# A minibinder for the Stage 0 sporulation protein A homolog

The target is the Stage 0 sporulation protein A homolog from Eubacteriales.

Target sequence: MIDAKYILVVEDNDKNLRLLKDFLESQGYTVQAAKSGRECLDLAAACNPGLILMDIQMPDIDGITVTNLLKKEEKTAQIPIVAITAMVMKGDKERILQSGCDGYLEKPVKFDLLLEMVQKWF

Starting binder sequence: SSENLSPEERKLAEAFSNLRLQASLIFQLAGDIPEIKKKLKELEDLLKEFEKNPKDAAILDRADKVVDEILEIMKKLAQ

Predicted structure:
């Protein structure tokens, strides 16, 4: 059996999630989707993705909290996490990075930068 | 900043942010398809209108419907 690494995309908006997944697959990546912070925690623990792309703004558990939880658990702590967010104020970037995120992308997403970030951490 | 927004204003800002991301992804995936390019222009015009009227939820409702139309076209083309 060949272990295929995949990207876990975390986004609560169904249209965003589908379009992000479609875009990354068009670039040749294997992608799984999580619609919530809870689903992200469950899938990361069960399947050990090679990278998590996290839209920070989610209604059930915010992505900063999810990141903290993933980084505290031995099983998932090594998984790279790249945040995608519209939180562009100076203090927001520091909060996101202090959460343990490995990378950070501002909305509107520049897709060359998204692909560079994926190549760096995946 | 969105720090002091009311719950309703926050809901509108999130909807706008989602629509901007969707428009950008649609452009990357299918922006060269003529029917989609036409609807993307309609969508962009609605988002510019919302920036001028950021409490008008009806503008975002119309934009959301344009996205639905685009996604339906994309679904048909993928068959």
């Amino acid at each position: 059996m060949i272990d295929a690494k995949y990207i876990l995309v975390v986004e609560d908006n169904d249209k965003n999630l589908r379009l992000l997944k479609d875009f990354l697959e068009s670039q040749g990546y294997t992608v799984q989707a999580a619609k919530s912070g809870r689903e992200c925690l469950d899938l990361a623990a069960a399947c050990n993705p090679g990278l998590i792309l996290m839209d920070i703004q989610m209604p059930d558990i915010d992505g900063i909290t999810v990141t903290n939880l993933l980084k505290k658990e031995e099983k998932t702590a090594q998984i790279p996490i790249v945040a995608i967010t519209a939180m562009v104020m100076k203090g927001d970037k520091e909060r996101i990075l202090q959460s343990g995120c490995d990378g950070y992308l501002e909305k509107p997403v520049k897709f060359d930068l998204l692909l560079e970030m994926v190549q760096k951490w995946f | 900043s969105s720090e002091n927004l009311s719950p309703e204003e926050r809901k509108l800002a999130e909807a706008f942010s989602n629509l901007r991301l969707q428009a950008s992804l649609i452009f990357q995936l299918a922006g060269d398809i003529p029917e989609i390019k036409k609807k993307l222009k309609e969508l962009e015009d609605l988002l510019k209108e919302f920036e001028k009227n950021p409490k008008d939820a009806a503008i975002l409702d119309r934009a959301d419907k344009v996205v639905d139309e685009i996604l339906e076209i994309m679904k048909k083309l993928a068959q």

All structures and binding outcomes here are computed predictions, and none comes from an experiment.

## Around the target's Lys15 and Asn16

Changing the binder's asparagine 18 to threonine and isoleucine 26 to leucine makes predicted affinity fall sharply. Asn18 hydrogen-bonds to the target's Asn16, which the shorter threonine only grazes. Leu26 keeps isoleucine's contact with target Leu19, but binder Leu71 loses its own. Either replacement could be responsible, and the starting design remains the incumbent.

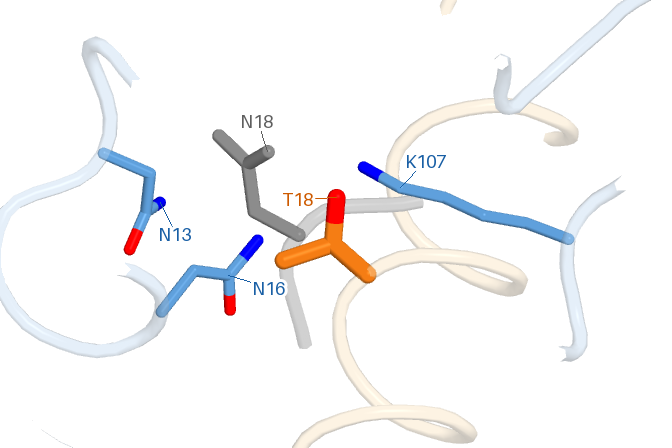
Asparagine 18 to threonine near target Asn13, Asn16 and Lys107, with the old side chain gray, the new one orange and target residues blue. The close-ups each come from a single predicted structure, whose polar contacts are dashed; the text goes by what most predictions agree on, which may be fewer bonds.

A variant with arginine 20 to glutamine and aspartate 64 to lysine is predicted to bind worse. Gln20 moves closer to the target's Pro108, but position 64 trades a salt bridge with target Lys15 for a like charge, a plausible source of repulsion. Binder Ser24 and Leu25 also lose touch with target Phe111.

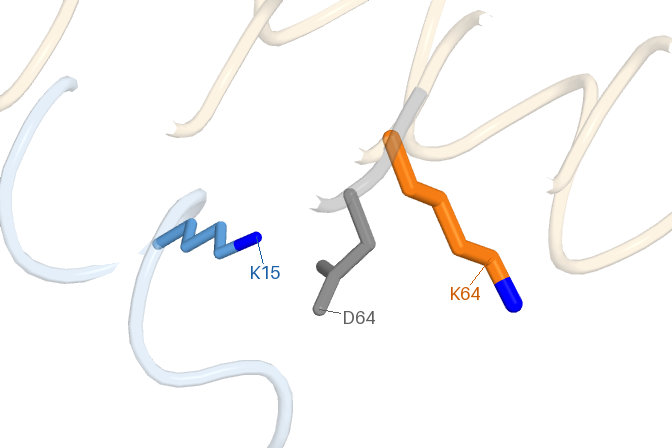
Aspartate 64 to lysine beside target Lys15.

With glutamine 22 to leucine and leucine 29 to valine, the modelled interaction gets much weaker. Gln22 hydrogen-bonds to the target's Asn13 and Asn16, which a leucine side chain cannot do, and Leu29 rests against target Asp22 and Phe23. The variant cannot be placed reliably on the target, so its contacts are unknown.

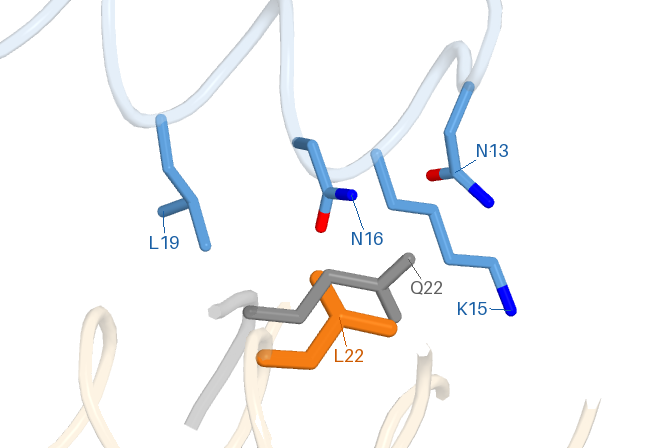
Glutamine 22 to leucine among target Asn13, Lys15, Asn16 and Leu19.

## The target's Lys107 to Phe111 stretch

Leucine 21 to histidine, together with leucine 29 to tyrosine, leaves predicted affinity about level. Where Leu21 touches the target's Asn16, the histidine ring lies along Lys107, Pro108 and Val109. Tyr29 keeps leucine's partners. Small losses elsewhere may offset the new contacts, and the incumbent stays.

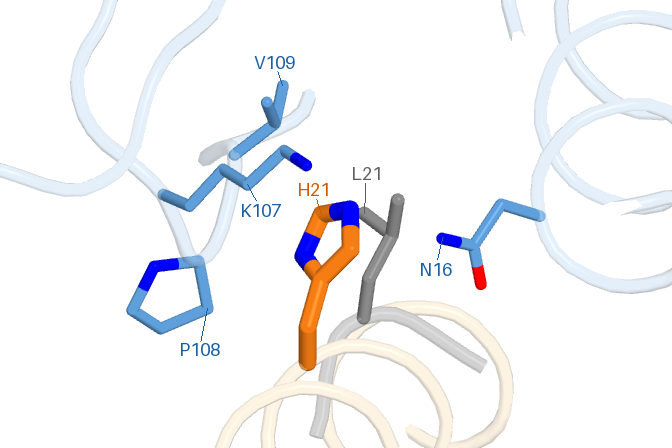
Leucine 21 to histidine with target Asn16, Lys107, Pro108 and Val109.

Leucine 21 to tryptophan and glutamine 28 to phenylalanine are together expected to enhance affinity. Trp21 spreads across the target's Lys107, Pro108, Val109 and Phe111, while Phe28 meets the same Phe23 and Phe111 as glutamine did. Both rings probably suit this largely nonpolar surface, though their contributions cannot be separated. This variant becomes the incumbent.

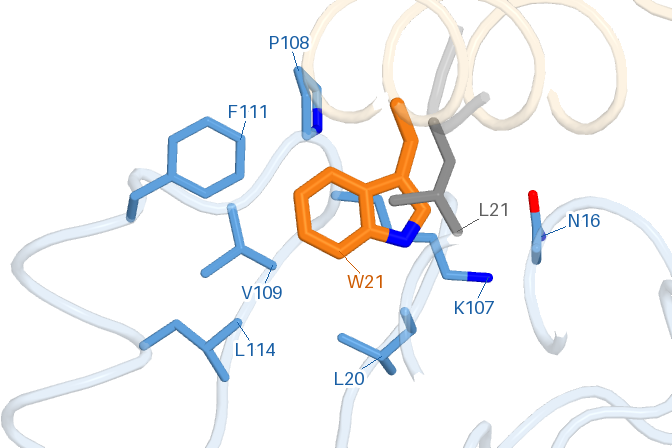
Leucine 21 to tryptophan beside the target's Lys107 to Phe111 stretch.

## The target helix from Lys15 to Phe23

Predicted affinity falls steeply with aspartate 64 to serine and leucine 71 to asparagine. Ser64 still hydrogen-bonds to the target's Lys15 but gives up the salt bridge. Leu71 covers target Lys15 and Leu19, whereas Asn71 engages only Arg18. Losing that nonpolar cover is a likely cost.

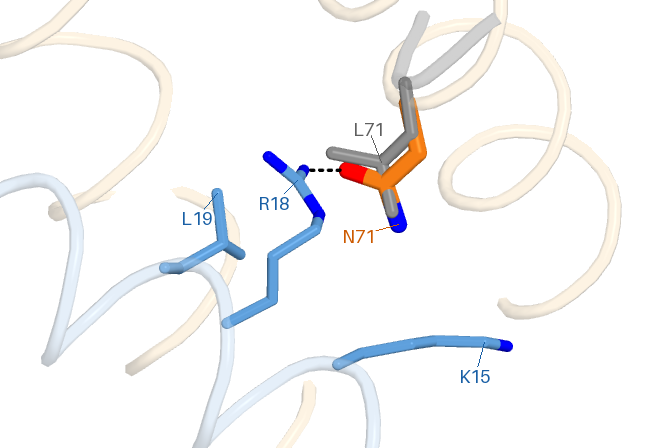
Leucine 71 to asparagine near target Lys15, Arg18 and Leu19.

Changing both glutamate 14 to valine and glutamine 22 to valine weakens the modelled interaction. Position 14 exchanges a hydrogen bond to the target's Gln57 for contact with Ala86. Val22 still touches target Leu19 but lacks the reach and the amide that linked glutamine to Asn13 and Asn16.

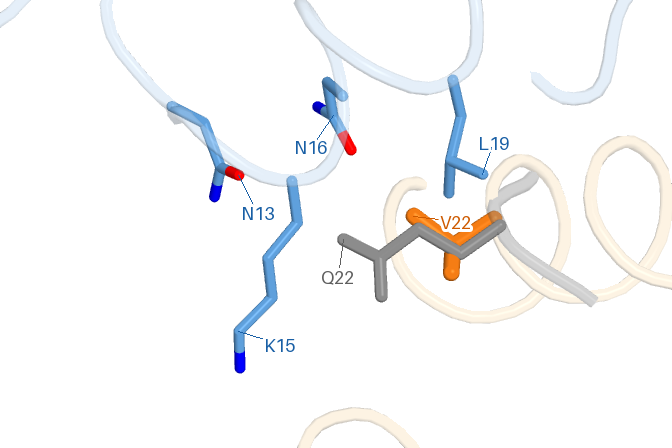
Glutamine 22 to valine with target Asn13, Lys15, Asn16 and Leu19.

The variant with asparagine 18 to arginine and leucine 25 to valine is predicted to bind about as well as the incumbent, and is not kept. Arg18 leans on the target's Asn16 without asparagine's hydrogen bonds to Asn16 and Lys107. Val25 holds target Leu19 and Phe111 but lets go of Leu20 and Phe23. The contacts do not explain why these losses cost so little.

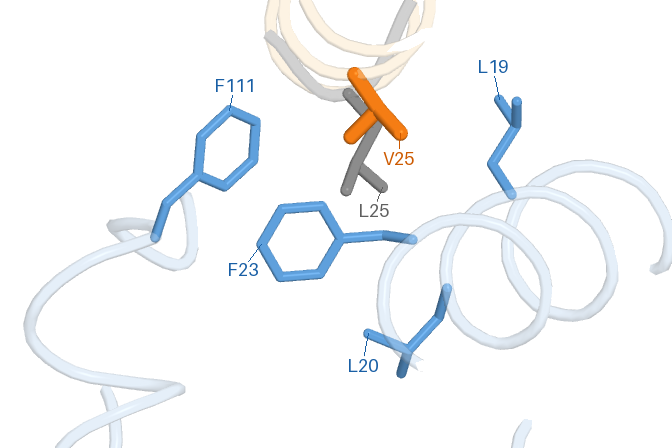
Leucine 25 to valine among target Leu19, Leu20, Phe23 and Phe111.

## The target loop around Ala86 and the interface edges

Glutamate 3 to aspartate plus aspartate 68 to glutamine makes no real difference to predicted affinity. Either acid at position 3, in a binder loop, only brushes the target's Met89 and Lys90. Gln68 stays against target Lys15 without a salt bridge, which suggests that this charge pair is dispensable.

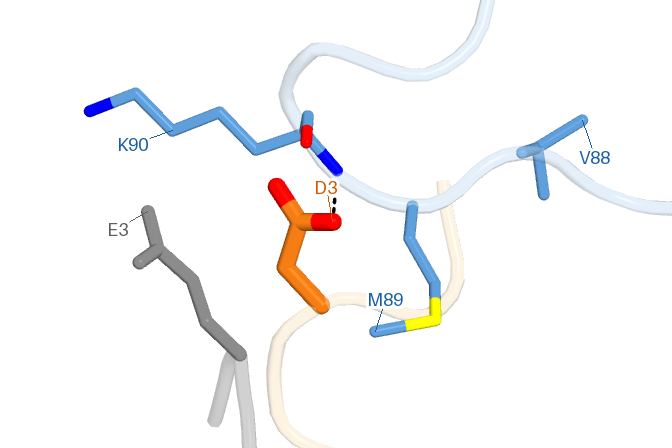
Glutamate 3 to aspartate near target Val88, Met89 and Lys90.

Serine 17 to glycine with leucine 29 to tyrosine is expected to reduce affinity greatly. Ser17 touches the target's Ala86 and hydrogen-bonds to its backbone, while glycine makes no lasting contact and may loosen the binder's helix 1. Tyr29 meets target Asp22 as leucine does. Since tyrosine was tolerated earlier, in a different background, glycine is the likelier cause.

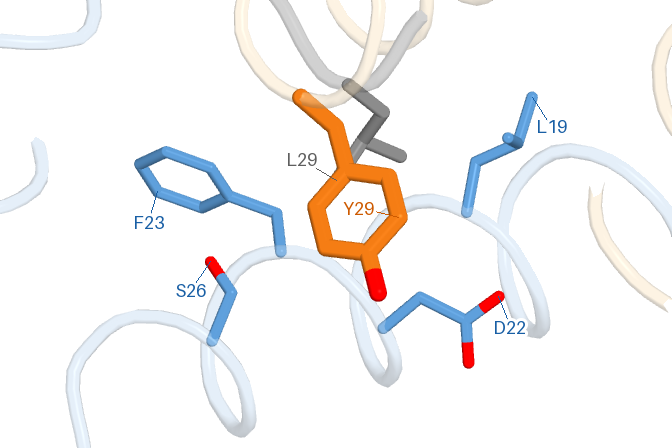
Leucine 29 to tyrosine beside target Leu19, Asp22, Phe23 and Ser26.

When serine 17 goes to phenylalanine and tryptophan 21 to valine, the design is predicted to bind far worse. Phe17 keeps contact with the target's Ala86 but not the hydrogen bond. Val21 still reaches target Lys107 and Pro108, yet falls short of Val109 and Phe111. The lost ring surface may account for this, though the bulk of Phe17 could contribute.

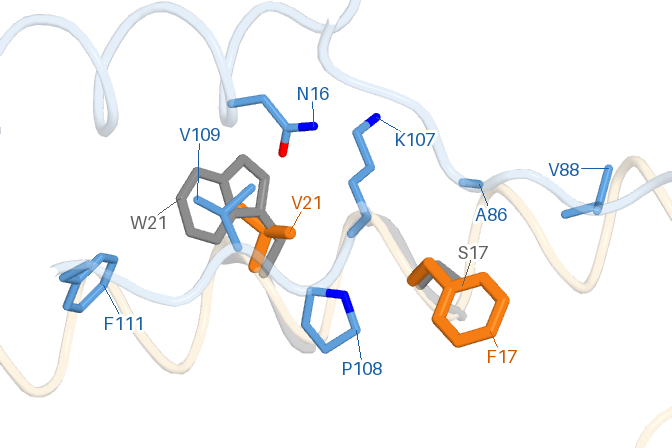
Tryptophan 21 to valine and serine 17 to phenylalanine, with target Ala86 and the Lys107 to Phe111 stretch.

The modelled interaction is essentially unchanged by arginine 10 to lysine and lysine 75 to glutamate. Lys10 keeps the target's Met89 but loses arginine's contact with Met87 and its salt bridge to Asp92. Glu75 forms a salt bridge with target Arg18, which lysine hardly approached. The changes may cancel, or both may matter little. The incumbent stands.

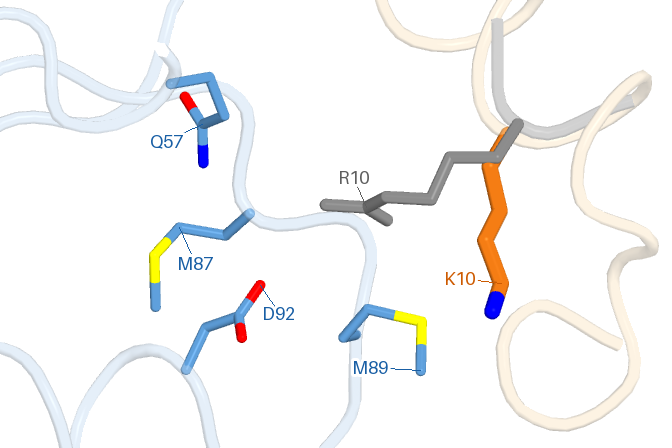
Arginine 10 to lysine near target Gln57, Met87, Met89 and Asp92.

Serine 17 to valine combined with asparagine 18 to aspartate raises predicted affinity. Val17 gives up serine's hydrogen bond but nestles against both Ala86 and Lys107 of the target. Asp18 keeps the hydrogen bond to target Asn16 and turns the one to Lys107 into a salt bridge, apparently tolerating the like charge of target Glu11 nearby. Either replacement may drive the gain, and both pass into the new incumbent.

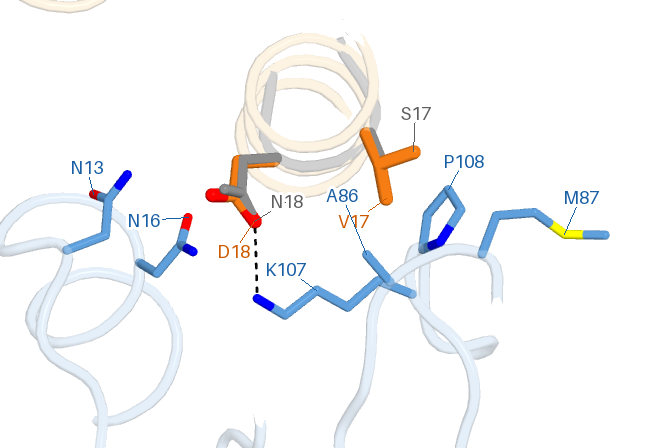
Asparagine 18 to aspartate and serine 17 to valine, with target Asn13, Asn16, Ala86 and Lys107.

## The surface around the target's Leu19

Returning aspartate 18 to asparagine while changing leucine 25 to tyrosine lowers predicted affinity. The salt bridge to the target's Lys107 reverts to a hydrogen bond, and binder Val17 slips off target Ala86. Tyr25 keeps leucine's partners, adding target Leu20 and a hydrogen bond to the Val109 backbone. These additions may not repay the lost charge pair, or the ring may crowd the site.

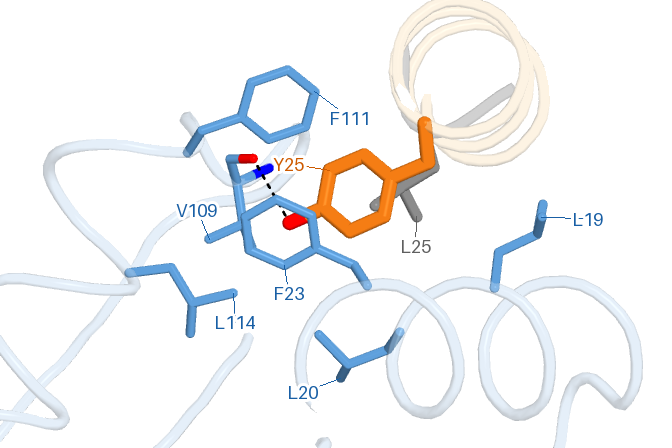
Leucine 25 to tyrosine among target Leu19, Leu20, Phe23, Val109 and Phe111.

Leucine 25 to glutamine and leucine 71 to alanine give a far weaker modelled interaction. Gln25 hydrogen-bonds to the backbone of the target's Leu20, but loses Phe23 and sets a polar amide between Leu19 and Phe111. Ala71 is too short to keep leucine's hold on target Lys15, Arg18 and Leu19. Both changes probably erode the nonpolar core of the interface.

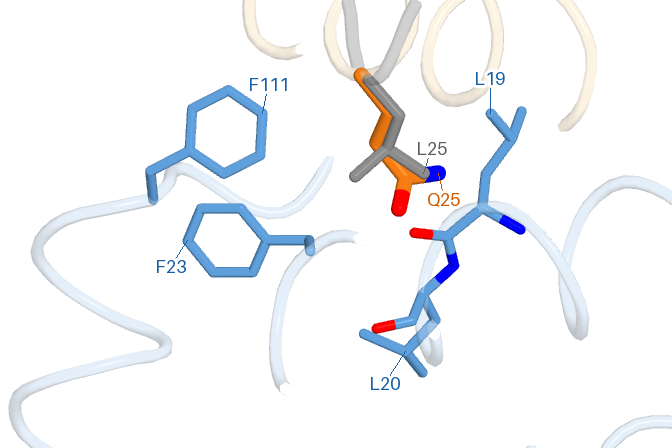
Leucine 25 to glutamine with target Leu19, Leu20, Phe23 and Phe111.

A large drop in predicted affinity follows glutamine 22 to tryptophan and aspartate 68 to tyrosine. Trp22 retains glutamine's contacts, including the hydrogen bond to the target's Asn16, and adds Asn13. Tyr68 scarcely reaches target Lys15, but losing that salt bridge was tolerated with glutamine. The contacts do not explain the size of the drop, although poor fit of either ring is possible.

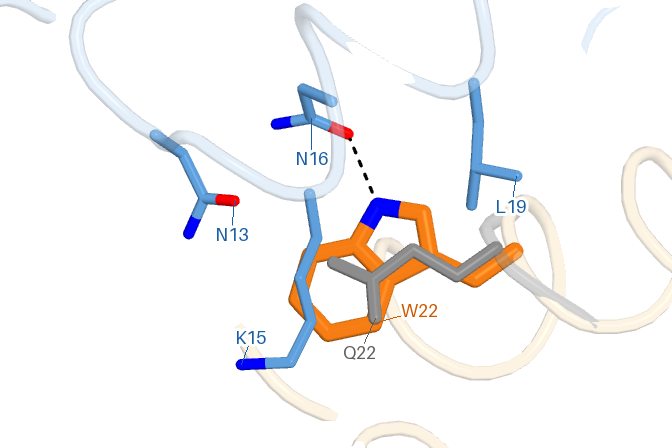
Glutamine 22 to tryptophan among target Asn13, Lys15, Asn16 and Leu19.

## The interface rim

With glutamate 14 to valine and aspartate 64 to leucine, predicted affinity holds steady and the incumbent is retained. Glu14 only skims the target's Gln57 and Ala86, while Val14 rests on Val88. Leu64 loses the salt bridge and backbone hydrogen bond to target Lys15, so these seem inessential. The result also points to Val22, more than Val14, as the likelier liability in their earlier pairing.

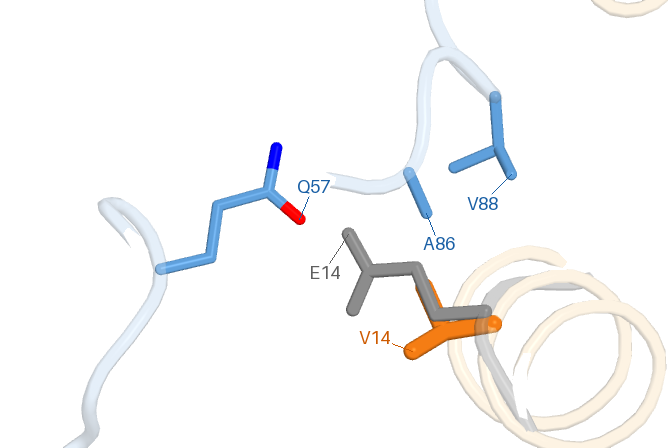
Glutamate 14 to valine near target Gln57, Ala86 and Val88.

## The resulting interface

The best design carries serine 17 to valine, asparagine 18 to aspartate, leucine 21 to tryptophan and glutamine 28 to phenylalanine. It is predicted to bind far better than the starting design, with a confidently modelled interface.

Final binder sequence: SSENLSPEERKLAEAFVDLRWQASLIFFLAGDIPEIKKKLKELEDLLKEFEKNPKDAAILDRADKVVDEILEIMKKLAQ

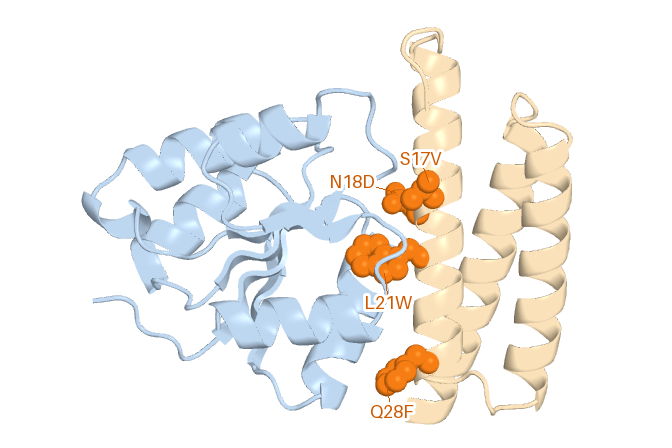
The whole final complex, with the target pale blue, the binder pale orange and side chains that differ from the start as orange spheres.

Because replacements come in pairs, preferences at single positions are inferences. On the binder's helix 1, the predictions favor a large aromatic at 21 along the target's Lys107 to Val109, and nonpolar side chains at 25 and 28 against target Phe23 and Phe111. They also favor a compact valine at 17 beside target Ala86, an aspartate at 18 facing target Lys107, and glutamine at 22 bonded to target Asn16.

On helix 3, they favor leucine at 71 over the target's Lys15, Arg18 and Leu19. Acids at binder positions 64 and 68 complement target Lys15, but each appears replaceable by some neutral side chain, and peripheral positions 3, 10, 14 and 75 seem permissive. The predictions argue against glycine or a bulky ring at 17, valine at 21, a hydrophobic substitute at 22, a polar side chain at 25, lysine at 64, and a small or polar residue at 71.